The target is the flagellar biosynthesis regulator FlaF from Thiobacillus sp.

Target sequence: MSAQNSTGQARHRVHPYEGMISEVAQLDNIAIRLLKVQQQWNDPNRVSQLADVLAASREVWHGIQTALAENALAVPLEVQHNLLILSVYADGKISACEAEPSTEGVGSLAALTRTLAGSLKEWRVAA

Starting minibinder sequence: MTREEMIEEMKKMIEEAEEKAGDKEKTKYLIFMMKLLFKLAKALDEDDAEFFYNFFKNAYKKV

Predicted structure:
């Protein structure tokens, strides 16, 4: 008996990293794109590039929220709750960047994004 | 409390949790979350660091 998964309908392994491999790769890509926008703030294409990466950021965080809501990850409820709180914080940062773009705000979102991706990769090793 | 004091307190709490963890699986997940919040507090500016410090402290009230 696998104590490991609450196997309602999930075909997916419940290991957190495996359930979020695509999201981790996207978070890495998004962080790089945010840093580039920040470093090239006066680029004529900044407005469109920032809009594209913020939309991608929102899509990734919505995917993470969906995975948590569907209980697709094998984590205790306390961890799930805390990751959902983090997702709300991230959504607020994305919205702030949309409403009032700044190098400081974009830098903060990039740092948040990169730190989460790195931590999830470390979780793969620890699990 | 200064940013440096917040960071040092979080570091000490993580070290204590690691020393007490033993082989309990639930504790490993909690330590992961502590470390994530700690890294975020270190990586972000002072206003965001305070947010993640308070988040960290609230997550640990039940421990």
């Amino acid at each position: 008996m696998s104590a490991q998964n609450s196997t309602g309908q999930a075909r997916h392994r419940v290991h957190p990293y495996e359930g979020m491999i695509s999201e981790v790769a996207q978070l890495d890509n998004i962080a790089i794109r945010l840093l580039k926008v920040q470093q090239q703030w006066n680029d004529p294409n900044r407005v469109s590039q920032l809009a594209d990466v913020l939309a991608a950021s929102r899509e990734v965080w919505h995917g993470i929220q969906t995975a948590l809501a569907e209980n697709a990850l094998a984590v205790p409820l306390e961890v799930q709750h805390n990751l959902l709180i983090l997702s709300v914080y991230a959504d607020g940062k994305i919205s702030a960047c949309e409403a009032e773009p700044s190098t400081e705000g974009v830098g903060s979102l990039a740092a948040l994004t990169r730190t989460l991706a790195g931590s999830l990769k470390e979780w793969r090793v620890a699990a | 409390m200064t940013r440096e004091e917040m960071i040092e307190e979080m570091k000490k709490m993580i070290e204590e949790a690691e020393e007490k963890a033993g082989d309990k699986e639930k504790t490993k997940y909690l330590i992961f979350m502590m470390k994530l919040l700690f890294k975020l507090a270190k990586a972000l500016d002072e206003d965001d660091a305070e947010f993640f410090y308070n988040f960290f402290k609230n997550a640990y009230k039940k421990v």

Every structure and every effect on binding described here is a computer prediction, not a measurement.

## Mutant 1: Leu36 and Phe51

Arginine in place of binder Leu36, with valine in place of Phe51, is predicted to weaken binding greatly. Leu36, on the binder's second helix, rests against target Leu116, and Phe51, on the third, against target Tyr89. The mutant cannot be placed reliably on FlaF, so its contacts are unknown. A charge in a nonpolar site or the loss of an aromatic ring could be responsible. The starting design remains the template, the best design so far, on which each mutant is built and judged.

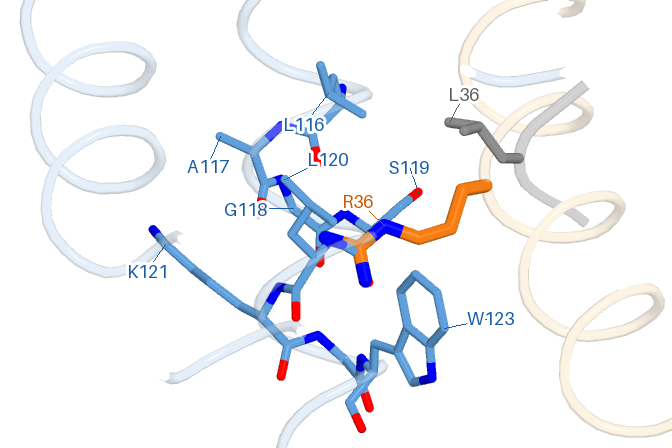
Arginine (orange) in place of Leu36 (gray), overlaid on the template's pose near target Leu116, Ser119 and Leu120 (blue). These views use one predicted model apiece and draw its polar contacts as dashes; the discussion ignores those that don't recur across predictions.

## Mutant 2: Tyr29 and Leu44

With asparagine in place of Tyr29 and glutamate in place of Leu44, the binder scores below the template. Tyr29, on the second helix, covers target Val75, Pro76 and Trp123 and hydrogen-bonds to the Ala74 backbone. Asparagine bonds to Trp123 but loses Ala74 and Val75. In the binder's loop, Glu44 leaves target Ser108 for Tyr89 and a salt bridge with Lys93. The new polar contacts apparently do not repay the losses, and neither replacement is kept.

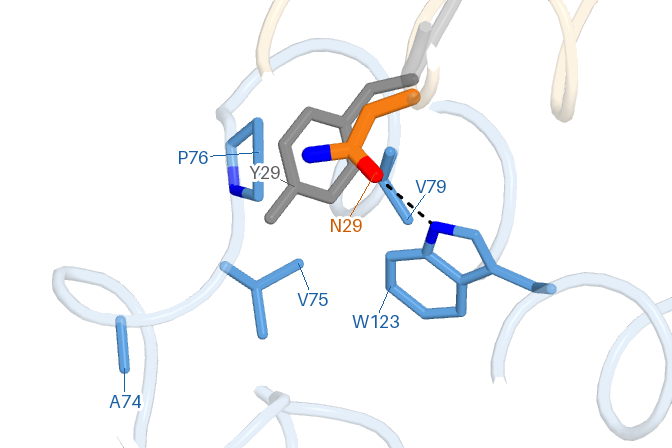
Asparagine in place of Tyr29, with target Ala74, Val75, Pro76 and Trp123.

## Mutant 3: Phe32

Tryptophan in place of Phe32 is predicted to strengthen binding greatly. From the second helix, phenylalanine already touches target Ser119, Leu120 and Trp123. The larger indole keeps these partners, reaches Val79 and Leu83, and donates a hydrogen bond to the Ser119 backbone, which a phenyl ring cannot do. Filling this largely nonpolar site seems to outweigh the loss of two polar links, from binder Lys26 to target Glu78 and from binder Tyr29 to target Ala74. This mutant becomes the template.

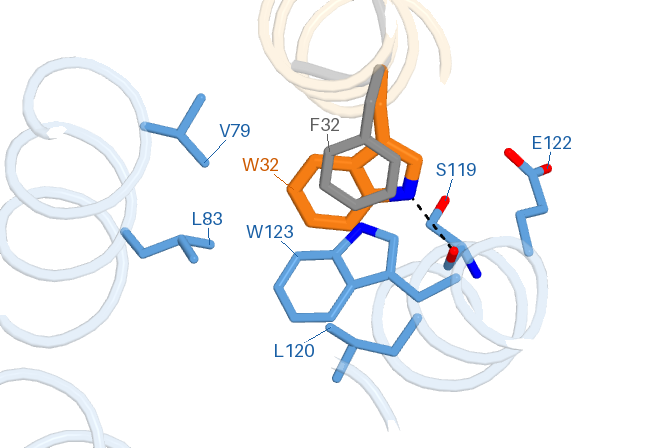
Tryptophan in place of Phe32, among target Val79, Leu83, Ser119, Leu120 and Trp123.

## Mutant 4: Met33

Serine in place of Met33 is computed to be unfavorable. Methionine, next to binder Trp32, lies across target Val79, Asn82 and Leu83, whereas serine offers only a hydrogen bond to Asn82. It is probably too short to cover the two hydrophobic side chains, and Met33 stays.

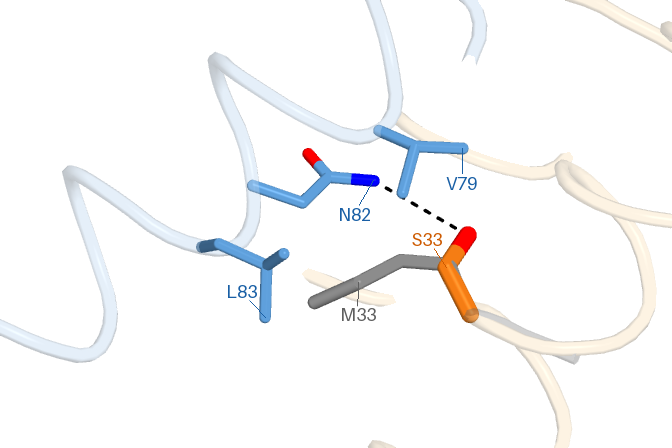
Serine in place of Met33, beside target Val79, Asn82 and Leu83.

## Mutant 5: Phe52

Leucine in place of Phe52 leaves predicted binding about the same. The third-helix ring touches target Leu86 and Tyr89, while leucine finds no lasting partner on FlaF. These ring contacts therefore seem to contribute little. The template is unchanged.

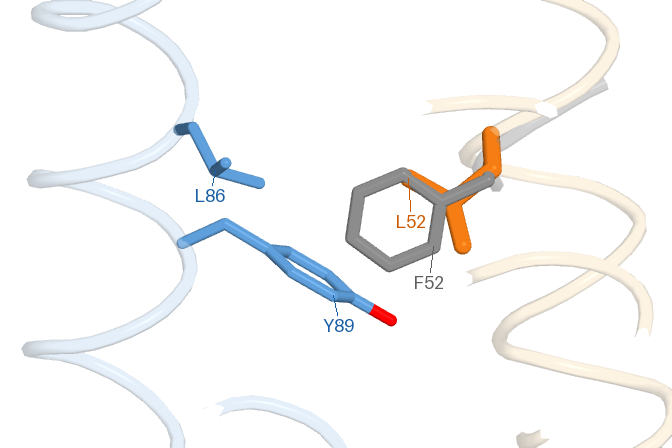
Leucine in place of Phe52, with target Leu86 and Tyr89.

## Mutant 6: Glu25 and Leu44

Aspartate in place of Glu25, with histidine in place of Leu44, scores level with the template. On the second helix, the shorter acid loses touch with target Ala127. Histidine keeps the loop against target Ser108, adds hydrogen bonds to it and reaches Ala111. Such bonds may gain little because they replace bonds to water. Neither replacement is carried forward.

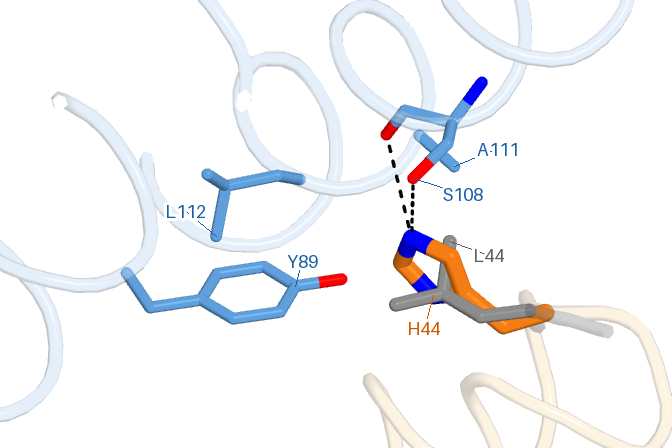
Histidine in place of Leu44, near target Ser108 and Ala111.

## Mutant 7: Tyr29 and Phe51

A binder with asparagine in place of Tyr29 and tyrosine in place of Phe51 underperforms in silico and is set aside. Asn29 hydrogen-bonds to target Glu78 and Trp123 but gives up Pro16 and Val75. Tyr51 meets target Tyr89, as phenylalanine does. Both mutants with Asn29 fall behind, which suggests that the broad ring at position 29 matters, although neither tests it alone.

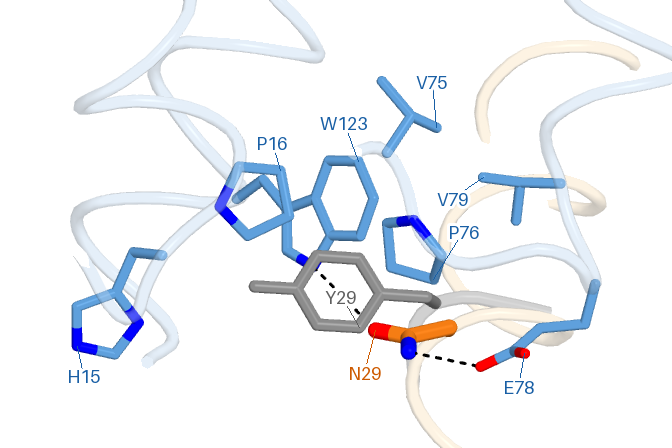
Asparagine in place of Tyr29, with target Pro16, Val75, Pro76, Glu78 and Trp123.

## Mutant 8: Ala43 and Phe52

Serine in place of Ala43 and methionine in place of Phe52 are together computed to be neutral. Position 43, at the end of the second helix, only grazes target Ala111 and Thr115 with either side chain. Flexible, nonpolar methionine takes over the ring's contacts with target Leu86 and Tyr89. The template stays as it is.

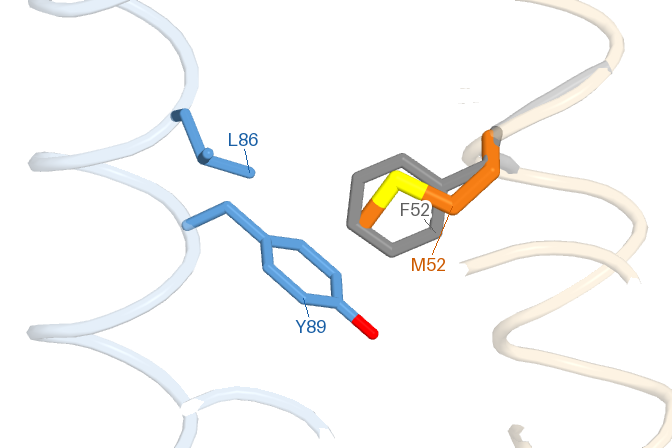
Methionine in place of Phe52, beside target Leu86 and Tyr89.

## Mutant 9: Valine at position 25

Valine in place of Glu25 makes no appreciable difference in silico and is not adopted. Glutamate touches Ala127, the target's last residue, and valine has no stable contact. Neither that contact nor the charge appears necessary.

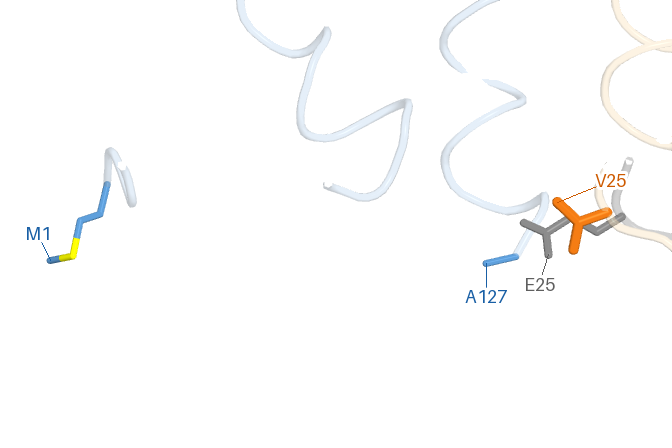
Valine in place of Glu25, with target Met1 and Ala127.

## Mutant 10: Phenylalanine at position 25

Phenylalanine in place of Glu25 is predicted to impair binding and is dropped. It loses target Ala127, but so does valine without penalty, so the contacts do not explain the result. The ring's bulk is a possible cause.

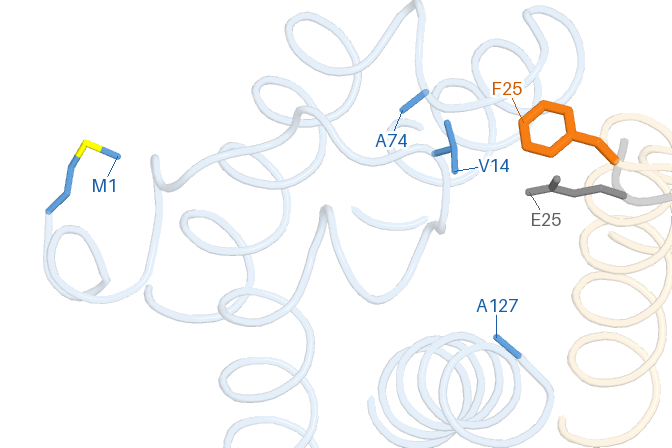
Phenylalanine in place of Glu25, with target Met1, Val14, Ala74 and Ala127.

## Mutant 11: Alanine at position 25

With alanine in place of Glu25, the binder scores on a par with the template. Contact with target Ala127 again disappears, supporting the view that this position tolerates smaller side chains and adds little to the interface. The template keeps Glu25.

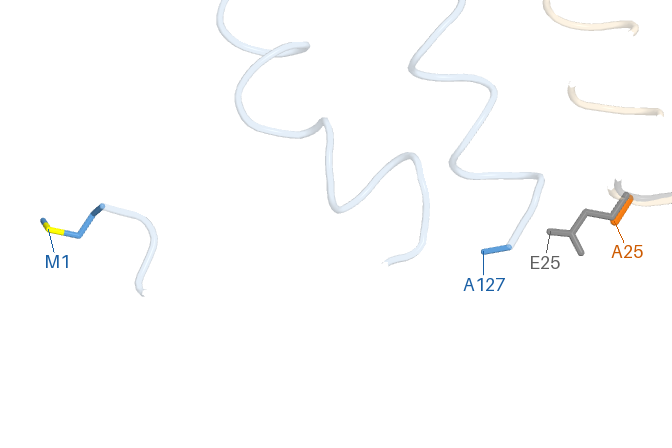
Alanine in place of Glu25, with target Met1 and Ala127.

## Mutant 12: Leu36 and Phe51

Isoleucine in place of both Leu36 and Phe51 scores far below the template. Residue 36 trades target Thr115 and Leu116 for Ser119, and residue 51 loses target Tyr89. The disturbance spreads: binder Trp32 and Leu40 lose target Leu83 and Leu86, respectively. Isoleucine branches closer to the backbone than either original residue, so shape may matter as well as hydrophobicity. The two effects cannot be separated, and both replacements are discarded.

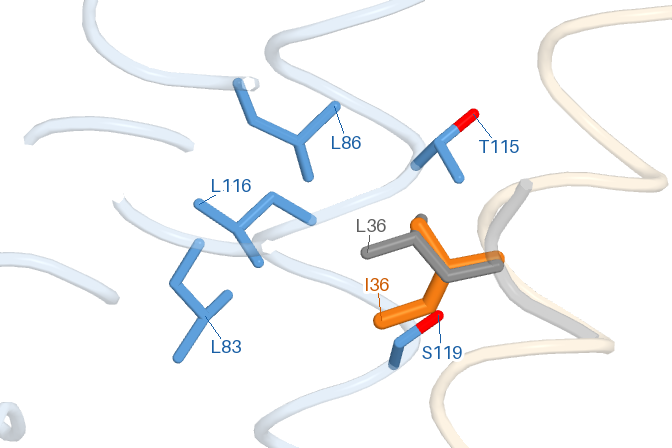
Isoleucine in place of Leu36, near target Thr115, Leu116 and Ser119.

## Mutant 13: Trp32 and Lys39

Phenylalanine in place of Trp32, combined with leucine in place of Lys39, is computed to be strongly unfavorable. The smaller ring loses target Val79, Leu83 and the bond to the Ser119 backbone, undoing the gain of mutant 3. Lys39, on the second helix, lies along target Thr115, hydrogen-bonds to Ser119 and pairs with Glu122; leucine merely brushes the first two. Both losses plausibly count, and the template stands.

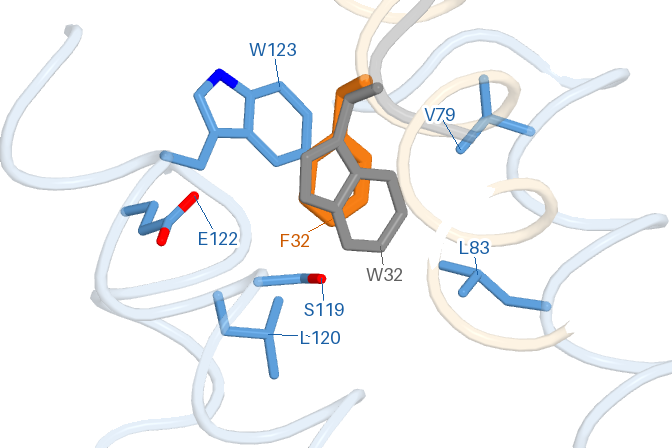
Phenylalanine in place of Trp32, among target Val79, Leu83, Ser119 and Trp123.

## Mutant 14: Lys39

Isoleucine in place of Lys39 underperforms by a wide margin in silico. It still touches target Thr115 but can form neither the hydrogen bond to Ser119 nor the salt bridge to Glu122, and binder Leu40 loses target Leu86. This single replacement points to a need for a long, positively charged side chain, and it is not kept.

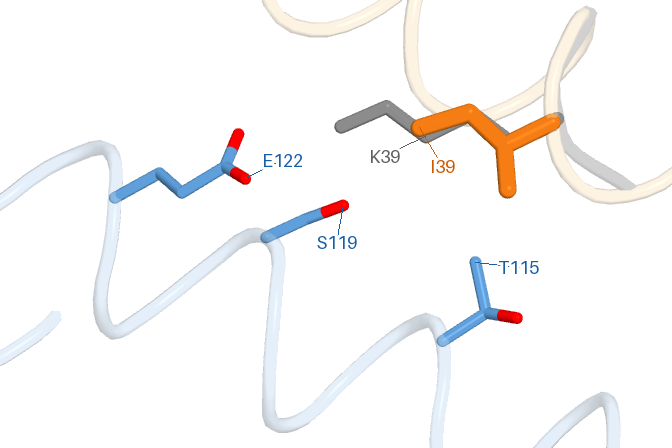
Isoleucine in place of Lys39, with target Thr115, Ser119 and Glu122.

## Mutant 15: Leu40 and Ala59

Lysine in place of Leu40, with leucine in place of Ala59, is predicted to impair binding severely. Leu40, on the second helix, sits against target Leu86, Leu112 and Thr115, of which lysine retains only Thr115. The binder shifts, and its Trp32 comes away from target Val79 and Leu83. Position 59, on the third helix, scarcely reaches target Asn82 before or after, so a charge facing two leucines is the likelier cause, though it is not isolated. The template is retained.

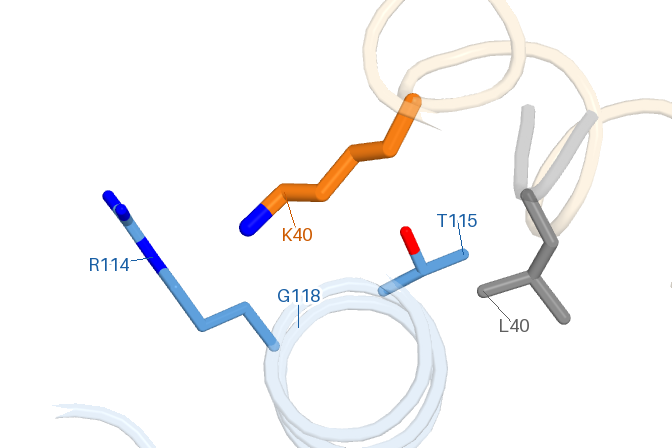
Lysine in place of Leu40, with the template overlaid on the new pose near target Arg114, Thr115 and Gly118.

## Mutant 16: Lys39 and Phe55

With arginine in place of Lys39 and isoleucine in place of Phe55, the binder outperforms the template in silico. Arginine preserves the charge and the contacts with target Thr115, Ser119 and Glu122. On the third helix, Ile55 keeps target Asn82 but releases Ile85 and Leu86. Binder Leu36 gains target Ser119, and binder Leu44 moves from target Ser108 to Tyr89 and Ala111. Arginine's broad guanidinium group may suit its polar partners better, but neither replacement can take the credit alone. Both are kept.

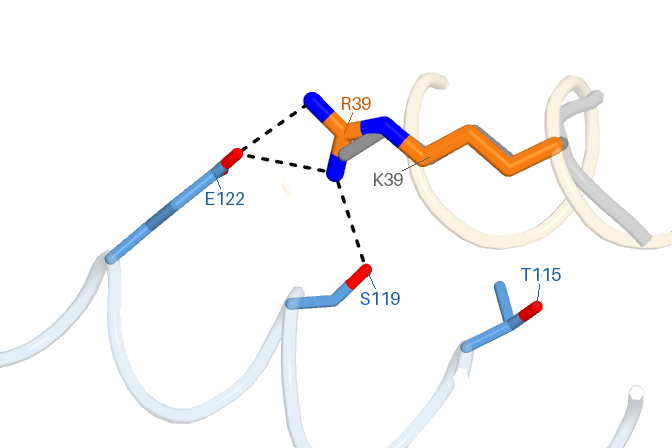
Arginine in place of Lys39, with target Thr115, Ser119 and Glu122.

## What FlaF asks of a binder

Mutant 16, carrying Trp32, Arg39 and Ile55, is the best design overall. It scores far above the starting minibinder, and its interface is predicted with confidence.

Final sequence: MTREEMIEEMKKMIEEAEEKAGDKEKTKYLIWMMKLLFRLAKALDEDDAEFFYNIFKNAYKKV

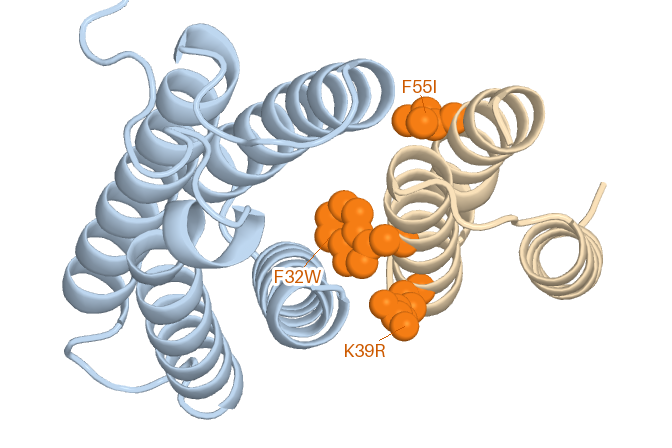
The final complex, with FlaF pale blue, the binder pale orange and its Trp32, Arg39 and Ile55 side chains as orange spheres.

The predictions favor a binder whose second helix presents a closely fitted nonpolar face. The clearest preferences are tryptophan at 32, spanning target Val79, Leu83, Leu120 and Trp123, and a long nonpolar side chain such as methionine at 33. Beside this face, position 39 calls for lysine or arginine to reach target Ser119 and Glu122. Paired replacements suggest, less firmly, keeping tyrosine at 29, leucine at 36 and 40, and an aromatic ring at 51 against target Tyr89.

Binder positions 25 and 52 are more forgiving, although phenylalanine at 25 is disfavored, and 55 accepts isoleucine alongside Arg39. The predictions argue against putting charges opposite the target's leucines, removing the charge at 39, and trading broad hydrophobic contact for a small side chain's hydrogen bonds.